# Mutations in an antibody Fv modelled against a DUF1059 domain-containing protein

The target was a DUF1059 domain-containing protein from the Terrabacteria group.

Target sequence: MGMRAIDCECGRHLEAPDDEGLVRRVREHAERDHPEMGLGEEEARRMVAERGYSSTGDENVDPRAPSGA

Starting Fv (heavy chain H: and light chain L:, each numbered sequentially): VH: EVQLVESGGGVVQPGRSLRLSCAASGFSFSYYAMHWVRQAPGKGLEWVAVIWHDGSQKYYADSVKGRFTISRDNSKSTLYLQMNNLRAEDTAVYYCARQLLGFGPPKTRPHYFFAYWGQGTLVTVSS VL: QSVLTQPPSVSAAPGQKVTISCSGSSSNIGSNAVSWYQQLPGTAPKLLIYDNNRPSSGIPDRFSGSKSGTSATLGITGLQTGDEADYYCGTADGSTYTAVFGGGTKLTVL

Co-folded model of the target and the binder:
């Protein structure tokens, strides 16, 4: 089943059935774990549109990422 | 609010060593790669080093390789720069910086956008 | 001898516009996103533009950025005397996981 996904450099994988849901997940994650970002809805939508990807549910965190857990 | 406070600067003779610290607060320090950037008096910015969030990877500018070591203690939310065999050209204000948090596919190029800077600490290497 | 080349200085009158160029190579600007920094006298740098053209938090829309090939440009319209500062471009070198800055451009508002 295809999901829309995006990874935070902190190591958190985020996914949802569509981009609207993914925007919500990104904002929830940022508010909870990165409140200093002050991430607005428009910026979250741009991140998802430009950097989101389609996932088959096979999520591996790349340990070479500069930021992230 | 995000705060970065550098310390440990001072006047030292060439060939000596100095250790800088950067105390971080207002964010989850262990989630972020951290950087050192320096600026010689009257000159431009020079990137010095980066350390991954978990300390697993460290990269350096060619000008400091083999002499400087970046490190971190996530339990103390503190970044360090050990500077050995100091030279006159290492004279600079040293800033610690935190990059913006990037989002994207699992394997991405580094996004070194420095949104948060400390006030800097001055290192003077003089005979 | 910065890796990224910027003009040493630019000037214009209040209310006018300027652009500041930043020239690099395929391994840095050509392959990586560009950021721009303002440094007011006696202060730490401040992020203006990230990811080529996105304003940082609180940055007015009269600051803009663009990238084409191995070159990037910072645009400032409606110049104010408070814009008098040094401006730096920056980017990664993904092949070495390092970062580089331009040599800086001093903006004088006359």
């Amino acid at each position: 089943m295809g999901m829309r996904a995006i990874d935070c450099e902190c190591g958190r994988h985020l996914e949802a059935p569509d981009d609207e849901g993914l925007v919500r997940r990104v904002r929830e994650h940022a508010e909870r774990d990165h409140p200093e970002m002050g991430l607005g809805e428009e910026e979250a939508r741009r991140m998802v549109a430009e950097r989101g990807y389609s996932s088959t549910g096979d999520e591996n965190v790349d340990p070479r990422a500069p930021s992230g857990a | 609010e995000v705060q970065l406070v550098e310390s440990g600067g001072g006047v030292v003779q060439p060939g000596r060593s100095l250790r800088l610290s950067c105390a971080a607060s207002g964010f989850s320090f262990s989630y972020y790669a951290m950087h050192w950037v320096r600026q010689a008096p009257g000159k431009g910015l020079e990137w010095v080093a980066v350390i991954w969030h978990d300390g697993s990877q460290k990269y350096y500018a060619d000008s400091v390789k083999g002499r400087f070591t970046i490190s971190r203690d996530n339990s103390k939310s503190t970044l360090y720069l050990q500077m050995n065999n100091l030279r006159a050209e290492d004279t600079a204000v040293y800033y610690c910086a935190r990059q913006l948090l990037g989002f994207g596919p699992p394997k991405t190029r580094p996004h070194y956008f420095f949104a948060y800077w400390g006030q800097g600490t001055l290192v003077t290497v003089s005979s | 001898q910065s890796v990224l080349t910027q003009p040493p200085s630019v000037s214009a009158a209040p209310g006018q516009k300027v652009t500041i160029s930043c020239s690099g190579s395929s391994s840095n600007i050509g392959s990586n996103a560009v950021s721009w920094y303002q440094q007011l006298p006696g202060t730490a740098p401040k992020l203006l533009i990230y990811d080529n053209n996105r304003p940082s938090s609180g940055i007015p829309d009269r600051f803009s950025g663009s990238k084409s090939g191995t070159s990037a440009t910072l645009g400032i319209t409606g110049l104010q005397t408070g814009d008098e500062a040094d401006y730096y471009c920056g980017t990664a070198d993904g092949s070495t996981y390092t970062a580089v800055f331009g040599g800086g451009t001093k903006l004088t508002v006359l």

Every structure and outcome here reflects a computed prediction of the interface, and none was measured at the bench.

## H:Leu100 to Ile, H:Gly104 to Ala and H:Thr108 to Asn

All three mutations lay in CDR-H3 of the starting design, which served as the current lead. H:Leu100 grazed target Glu9, H:Gly104 made a backbone-to-backbone hydrogen bond with target Asp7, and H:Thr108 had no stable contact.

The modelled interface deteriorated sharply. No reliable pose emerged, and the loss could not be assigned to any one mutation.

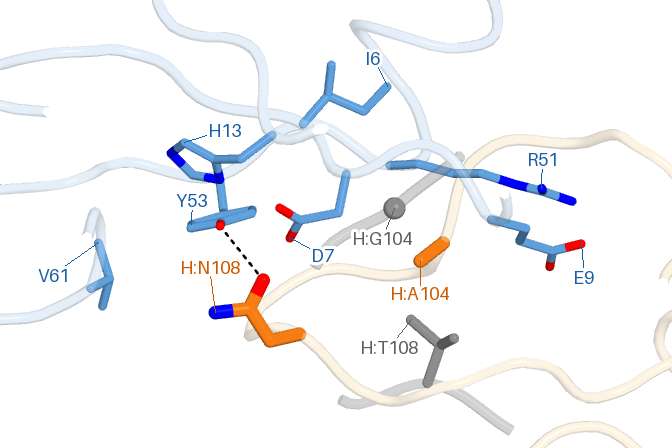
H:Gly104 to Ala and H:Thr108 to Asn near target Asp7, Glu9 and Arg51, with old side chains in gray, new ones in orange and target residues in blue. These views use one predicted model apiece and draw its polar contacts as dashes; some don't hold up in repeat predictions, and the text doesn't count them.

## H:Pro106 to Trp

H:Pro106, in CDR-H3, rested against Asp7 and Tyr53 on the target's strands.

This candidate was a far poorer predicted binder and could not be placed with confidence. Proline restricts the backbone, so replacing it may have loosened the loop, and the large indole may also have been hard to accommodate.

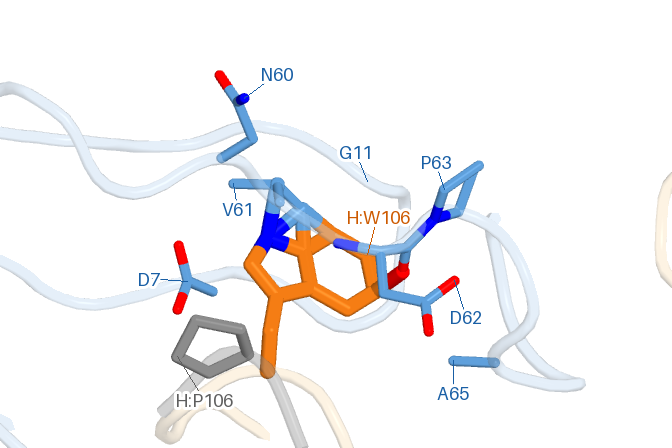
H:Pro106 to Trp, with target Asp7, Val61 and Pro63.

## H:Tyr31 to Phe

In CDR-H1, H:Tyr31 lay against target Cys10, Asp33, His34 and Ala69, and its backbone hydrogen-bonded to that of Gly68.

Removing the hydroxyl was predicted to be harmless but brought no gain, so the current lead stood. The ring still met Cys10, Asp33 and His34, while both it and H:His53 let go of the target's last two residues. Ring packing apparently mattered more than those tail contacts.

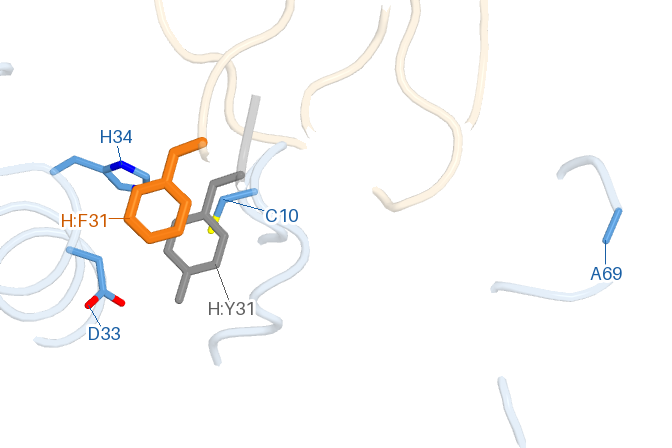
H:Tyr31 to Phe, with target Cys10, Asp33, His34 and Ala69.

## H:Phe27 to Trp

H:Phe27, also in CDR-H1, touched target Glu36.

The modelled interface was essentially unchanged, and the mutation was not kept. Tryptophan met the same glutamate, while H:His53 lost contact with target Ala69. The larger ring seemed to find nothing more to hold.

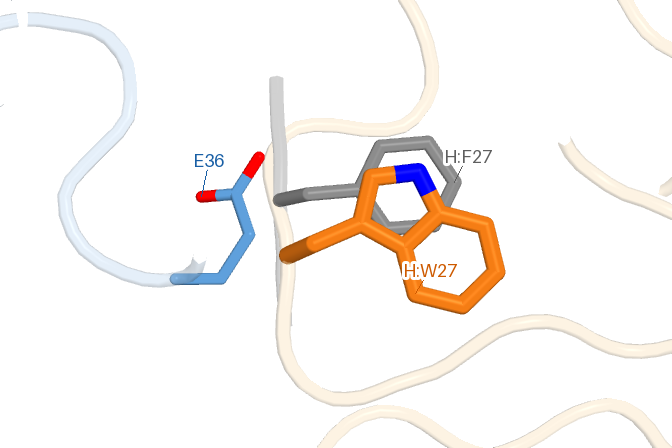
H:Phe27 to Trp beside target Glu36.

## H:Leu101 to Gly, H:Lys107 to Arg and L:Gly94 to Ser

H:Leu101 sat among target Cys8, Glu9, His34 and Met37. H:Lys107 only brushed target Asp62 and Arg64, and L:Gly94, in CDR-L3, made no lasting contact.

Together these mutations were predicted to be very harmful, leaving no dependable pose. Glycine could have cost both packing and loop stiffness, although its effect was not isolated.

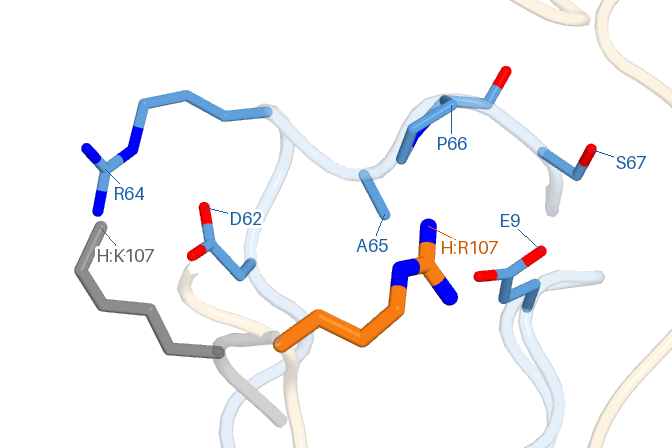
H:Lys107 to Arg, with the candidate overlaid on the earlier pose near target Asp62 and Arg64.

## H:Pro106 to Leu, H:Tyr112 to His and H:Tyr116 to Pro

H:Pro106 contacted target Asp7 and Tyr53, H:Tyr112 leaned on target Pro66, and H:Tyr116 had no consistent partner.

The result was a poorer predicted binder with an uncertain pose. That fitted a need for proline at H:106, but either tyrosine mutation could also have contributed.

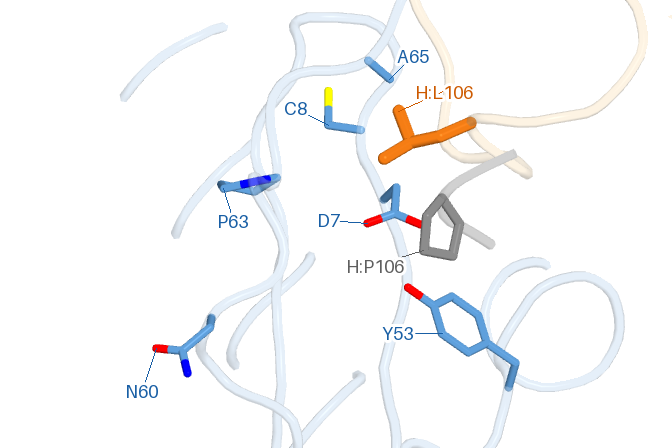
H:Pro106 to Leu near target Asp7 and Tyr53.

## H:Tyr116 to His

H:Tyr116, at the end of CDR-H3, had no steady hold on the target.

Histidine left the modelled interface much as it was and was not adopted. It found no stable partner either, which probably explained the tolerance.

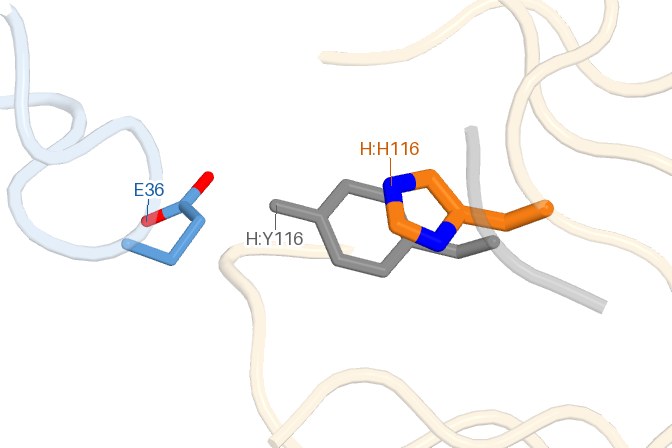
H:Tyr116 to His, with target Glu36.

## H:Gly104 to Ile

H:Gly104 paired its backbone with that of target Asp7.

Isoleucine was predicted to be severely harmful, and no credible pose was found. Lying this close to a target strand may require glycine's small size or conformational freedom. The earlier candidate carrying alanine here was consistent with that reading.

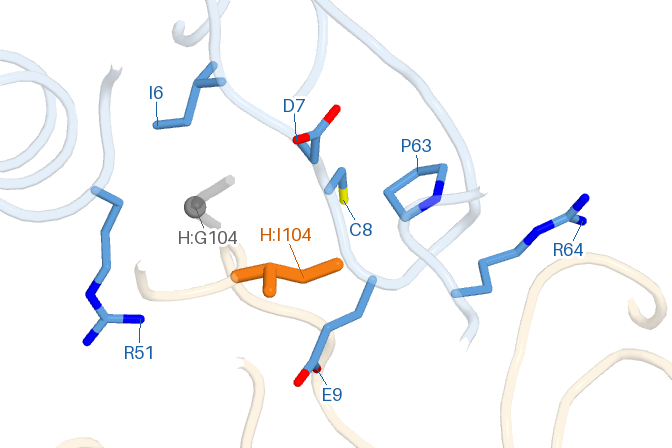
H:Gly104 to Ile near target Ile6, Asp7 and Cys8.

## L:Tyr50 to Pro

L:Tyr50, a framework residue just before CDR-L2, lightly touched target Glu43.

The modelled interface deteriorated, and the pose became unreliable. So faint a contact hardly explained this. Proline, which lacks a backbone NH, may instead have distorted the base of the loop.

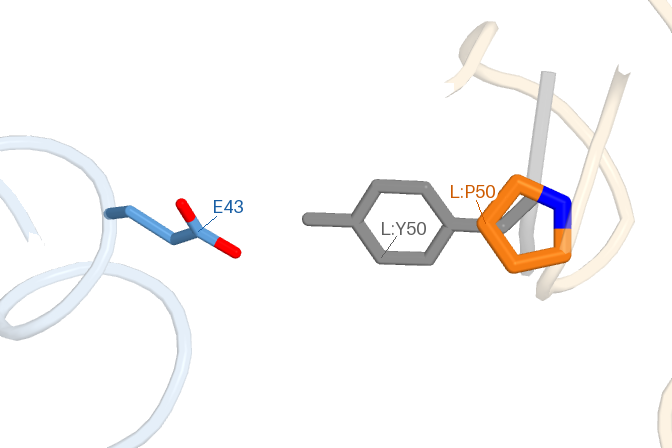
L:Tyr50 to Pro beside target Glu43.

## H:Gly102 to Glu

H:Gly102, in CDR-H3, used its backbone to hydrogen-bond with both the backbone and the side chain of target Glu9.

This candidate was a better predicted binder and became the current lead. Both bonds survived, while H:Trp52 lost target Pro66 and H:His53 lost target Gly68. These contacts did not explain the gain, though a negative charge near target Arg51 may have helped.

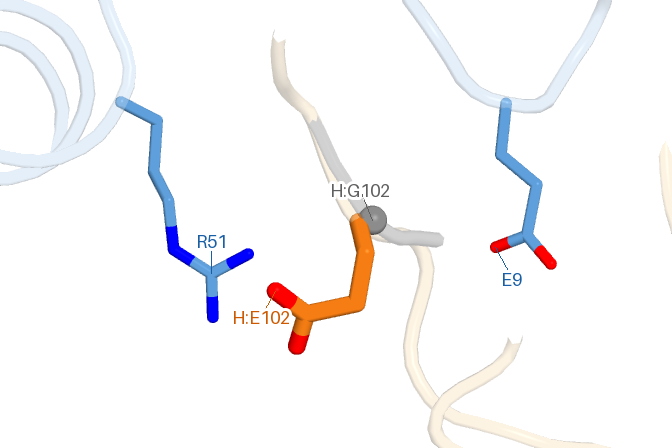
H:Gly102 to Glu, with target Glu9 and Arg51.

## H:Leu100 to Arg

H:Leu100 had made only glancing contact with target Glu9.

With arginine the modelled interface improved, and the mutation joined H:Glu102 in the current lead. H:Arg100 formed a salt bridge with Glu43 on a target helix, and H:Pro110 gained contact with target Ala69. The long, positive side chain probably helped by reaching a carboxylate that leucine could not pair with.

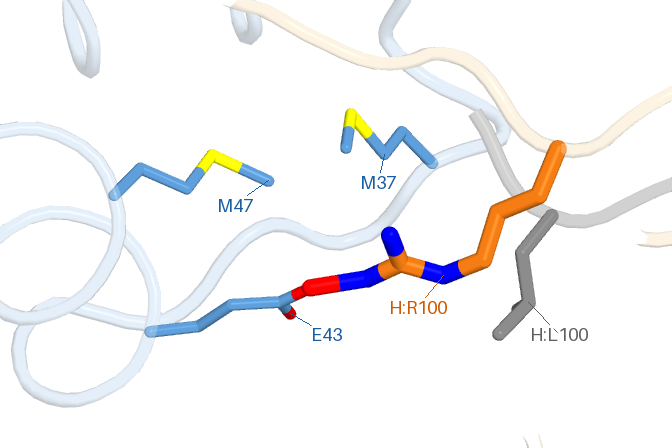
H:Leu100 to Arg, with target Met37, Glu43 and Met47.

## H:Leu101 to Ile, H:Glu102 to Leu and H:Thr108 to Ser

In the current lead, H:Leu101 touched target Cys8, His34 and Met37. H:Glu102 packed against and hydrogen-bonded to target Glu9, and by now also formed a salt bridge with target Arg51. H:Thr108 had no regular partner.

The combination was predicted to be harmful and was dropped. H:Ile101 reached only His34, H:Leu102 kept the Glu9 contacts but lost the salt bridge, and H:Ser108 remained unengaged. Thinner packing and the missing charge pair were both plausible causes.

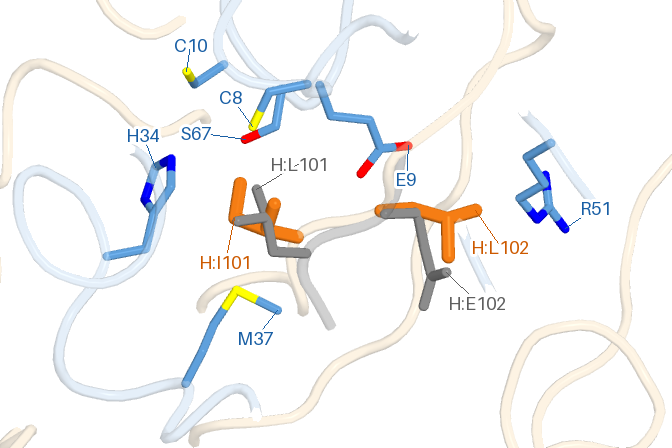
H:Leu101 to Ile and H:Glu102 to Leu, with target Cys8, Glu9, His34, Met37 and Arg51.

## H:Pro105 to Phe

H:Pro105, in CDR-H3, lay against target Tyr53.

Phenylalanine made a poorer predicted binder. Its ring met target Arg51 instead, H:Pro106 lost target Asp7 and Tyr53, and H:Glu102 lost its packing against target Glu9. The bulky ring seemed to have displaced this stretch of the loop.

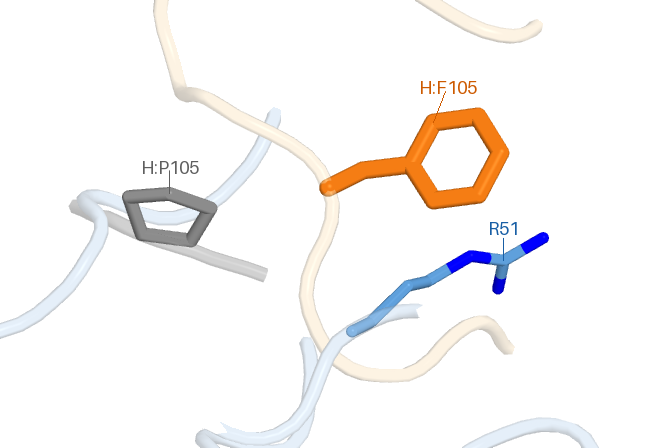
H:Pro105 to Phe beside target Arg51, with the old binder overlaid on the new pose.

## H:Pro105 to Asn

The same proline, packed against target Tyr53, was exchanged for a small polar residue.

The mutation was predicted to be neutral and was not carried forward. Asparagine kept Tyr53 and hydrogen-bonded to the backbone of target Arg51, though H:Pro106 lost target Asp7 and contacts with target Ala69 fell away. A compact side chain that preserved the Tyr53 contact appeared to be enough.

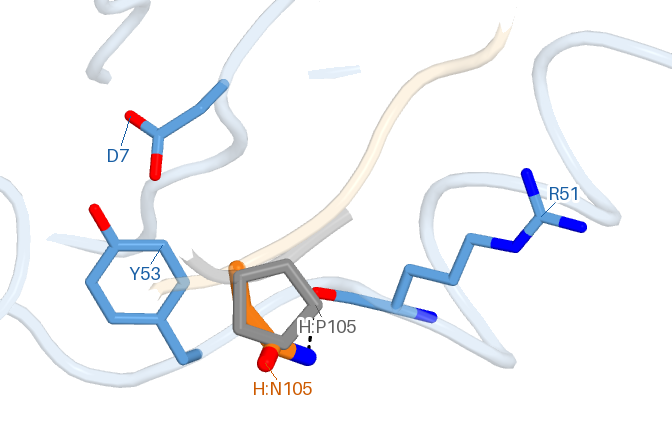
H:Pro105 to Asn, with target Asp7, Arg51 and Tyr53.

## H:Tyr31 to Phe, H:Leu101 to Pro and H:Phe114 to Leu

H:Tyr31 touched target Cys10 and His34, H:Leu101 touched target Cys8, His34 and Met37, and H:Phe114 had no persistent contact.

The modelled interface improved, making this candidate the current lead. The pose shifted: H:Phe31 added Asp33, H:Pro101 kept His34 and Met37, and H:Leu114 remained without a partner. H:Ala33 and H:His53 gained hydrogen bonds to target Glu9, while some packing was lost, including that of H:Phe103 against target Val26.

Proline may have stiffened the loop while preserving the Met37 contact that isoleucine had lost. Still, no single mutation could be credited, and H:Tyr31 to Phe alone had been neutral in the starting design.

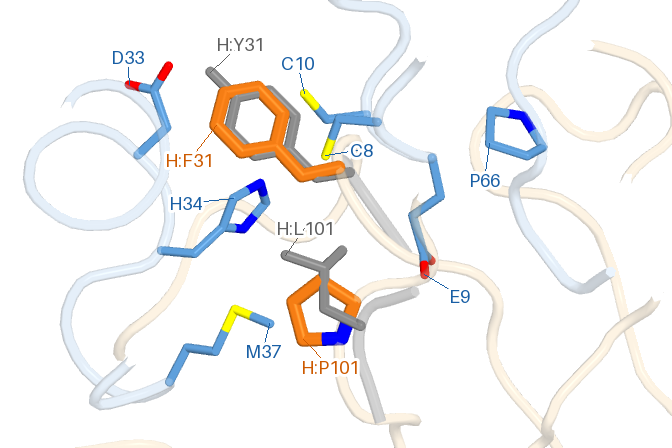
H:Tyr31 to Phe and H:Leu101 to Pro, with target Glu9, Cys10, Asp33, His34 and Met37.

## The best design and what the target favors

The best design carried H:Tyr31 to Phe, H:Leu100 to Arg, H:Leu101 to Pro, H:Gly102 to Glu and H:Phe114 to Leu. It was a far better predicted binder than the start, with a confidently modelled interface.

Final Fv: VH: EVQLVESGGGVVQPGRSLRLSCAASGFSFSFYAMHWVRQAPGKGLEWVAVIWHDGSQKYYADSVKGRFTISRDNSKSTLYLQMNNLRAEDTAVYYCARQRPEFGPPKTRPHYFLAYWGQGTLVTVSS VL: QSVLTQPPSVSAAPGQKVTISCSGSSSNIGSNAVSWYQQLPGTAPKLLIYDNNRPSSGIPDRFSGSKSGTSATLGITGLQTGDEADYYCGTADGSTYTAVFGGGTKLTVL

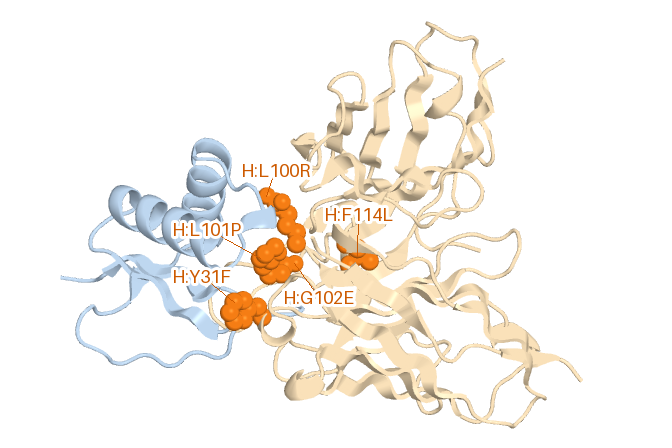
The whole final complex, with the target in pale blue, the binder in pale orange and the side chains that differ from the start as orange spheres.

The predictions favored an interface centred on CDR-H3, with backbone hydrogen bonds from H:102 and H:104 to target Glu9 and Asp7. Between them, H:Phe103, which was never varied, packed against target Ile6, Cys8, His29, Met37 and Met47. Complementary charges suited the nearby surface: arginine at H:100 for target Glu43, and glutamate at H:102 for target Arg51.

The models also favored glycine at H:104, proline at H:106 and a compact residue at H:105 against target Tyr53. Proline or leucine at H:101 covered target His34 and Met37, and an aromatic ring at H:31 covered target Cys10 and His34. The changes to avoid were added bulk at H:104 to H:106, proline at L:50 and, less certainly, glycine or isoleucine at H:101.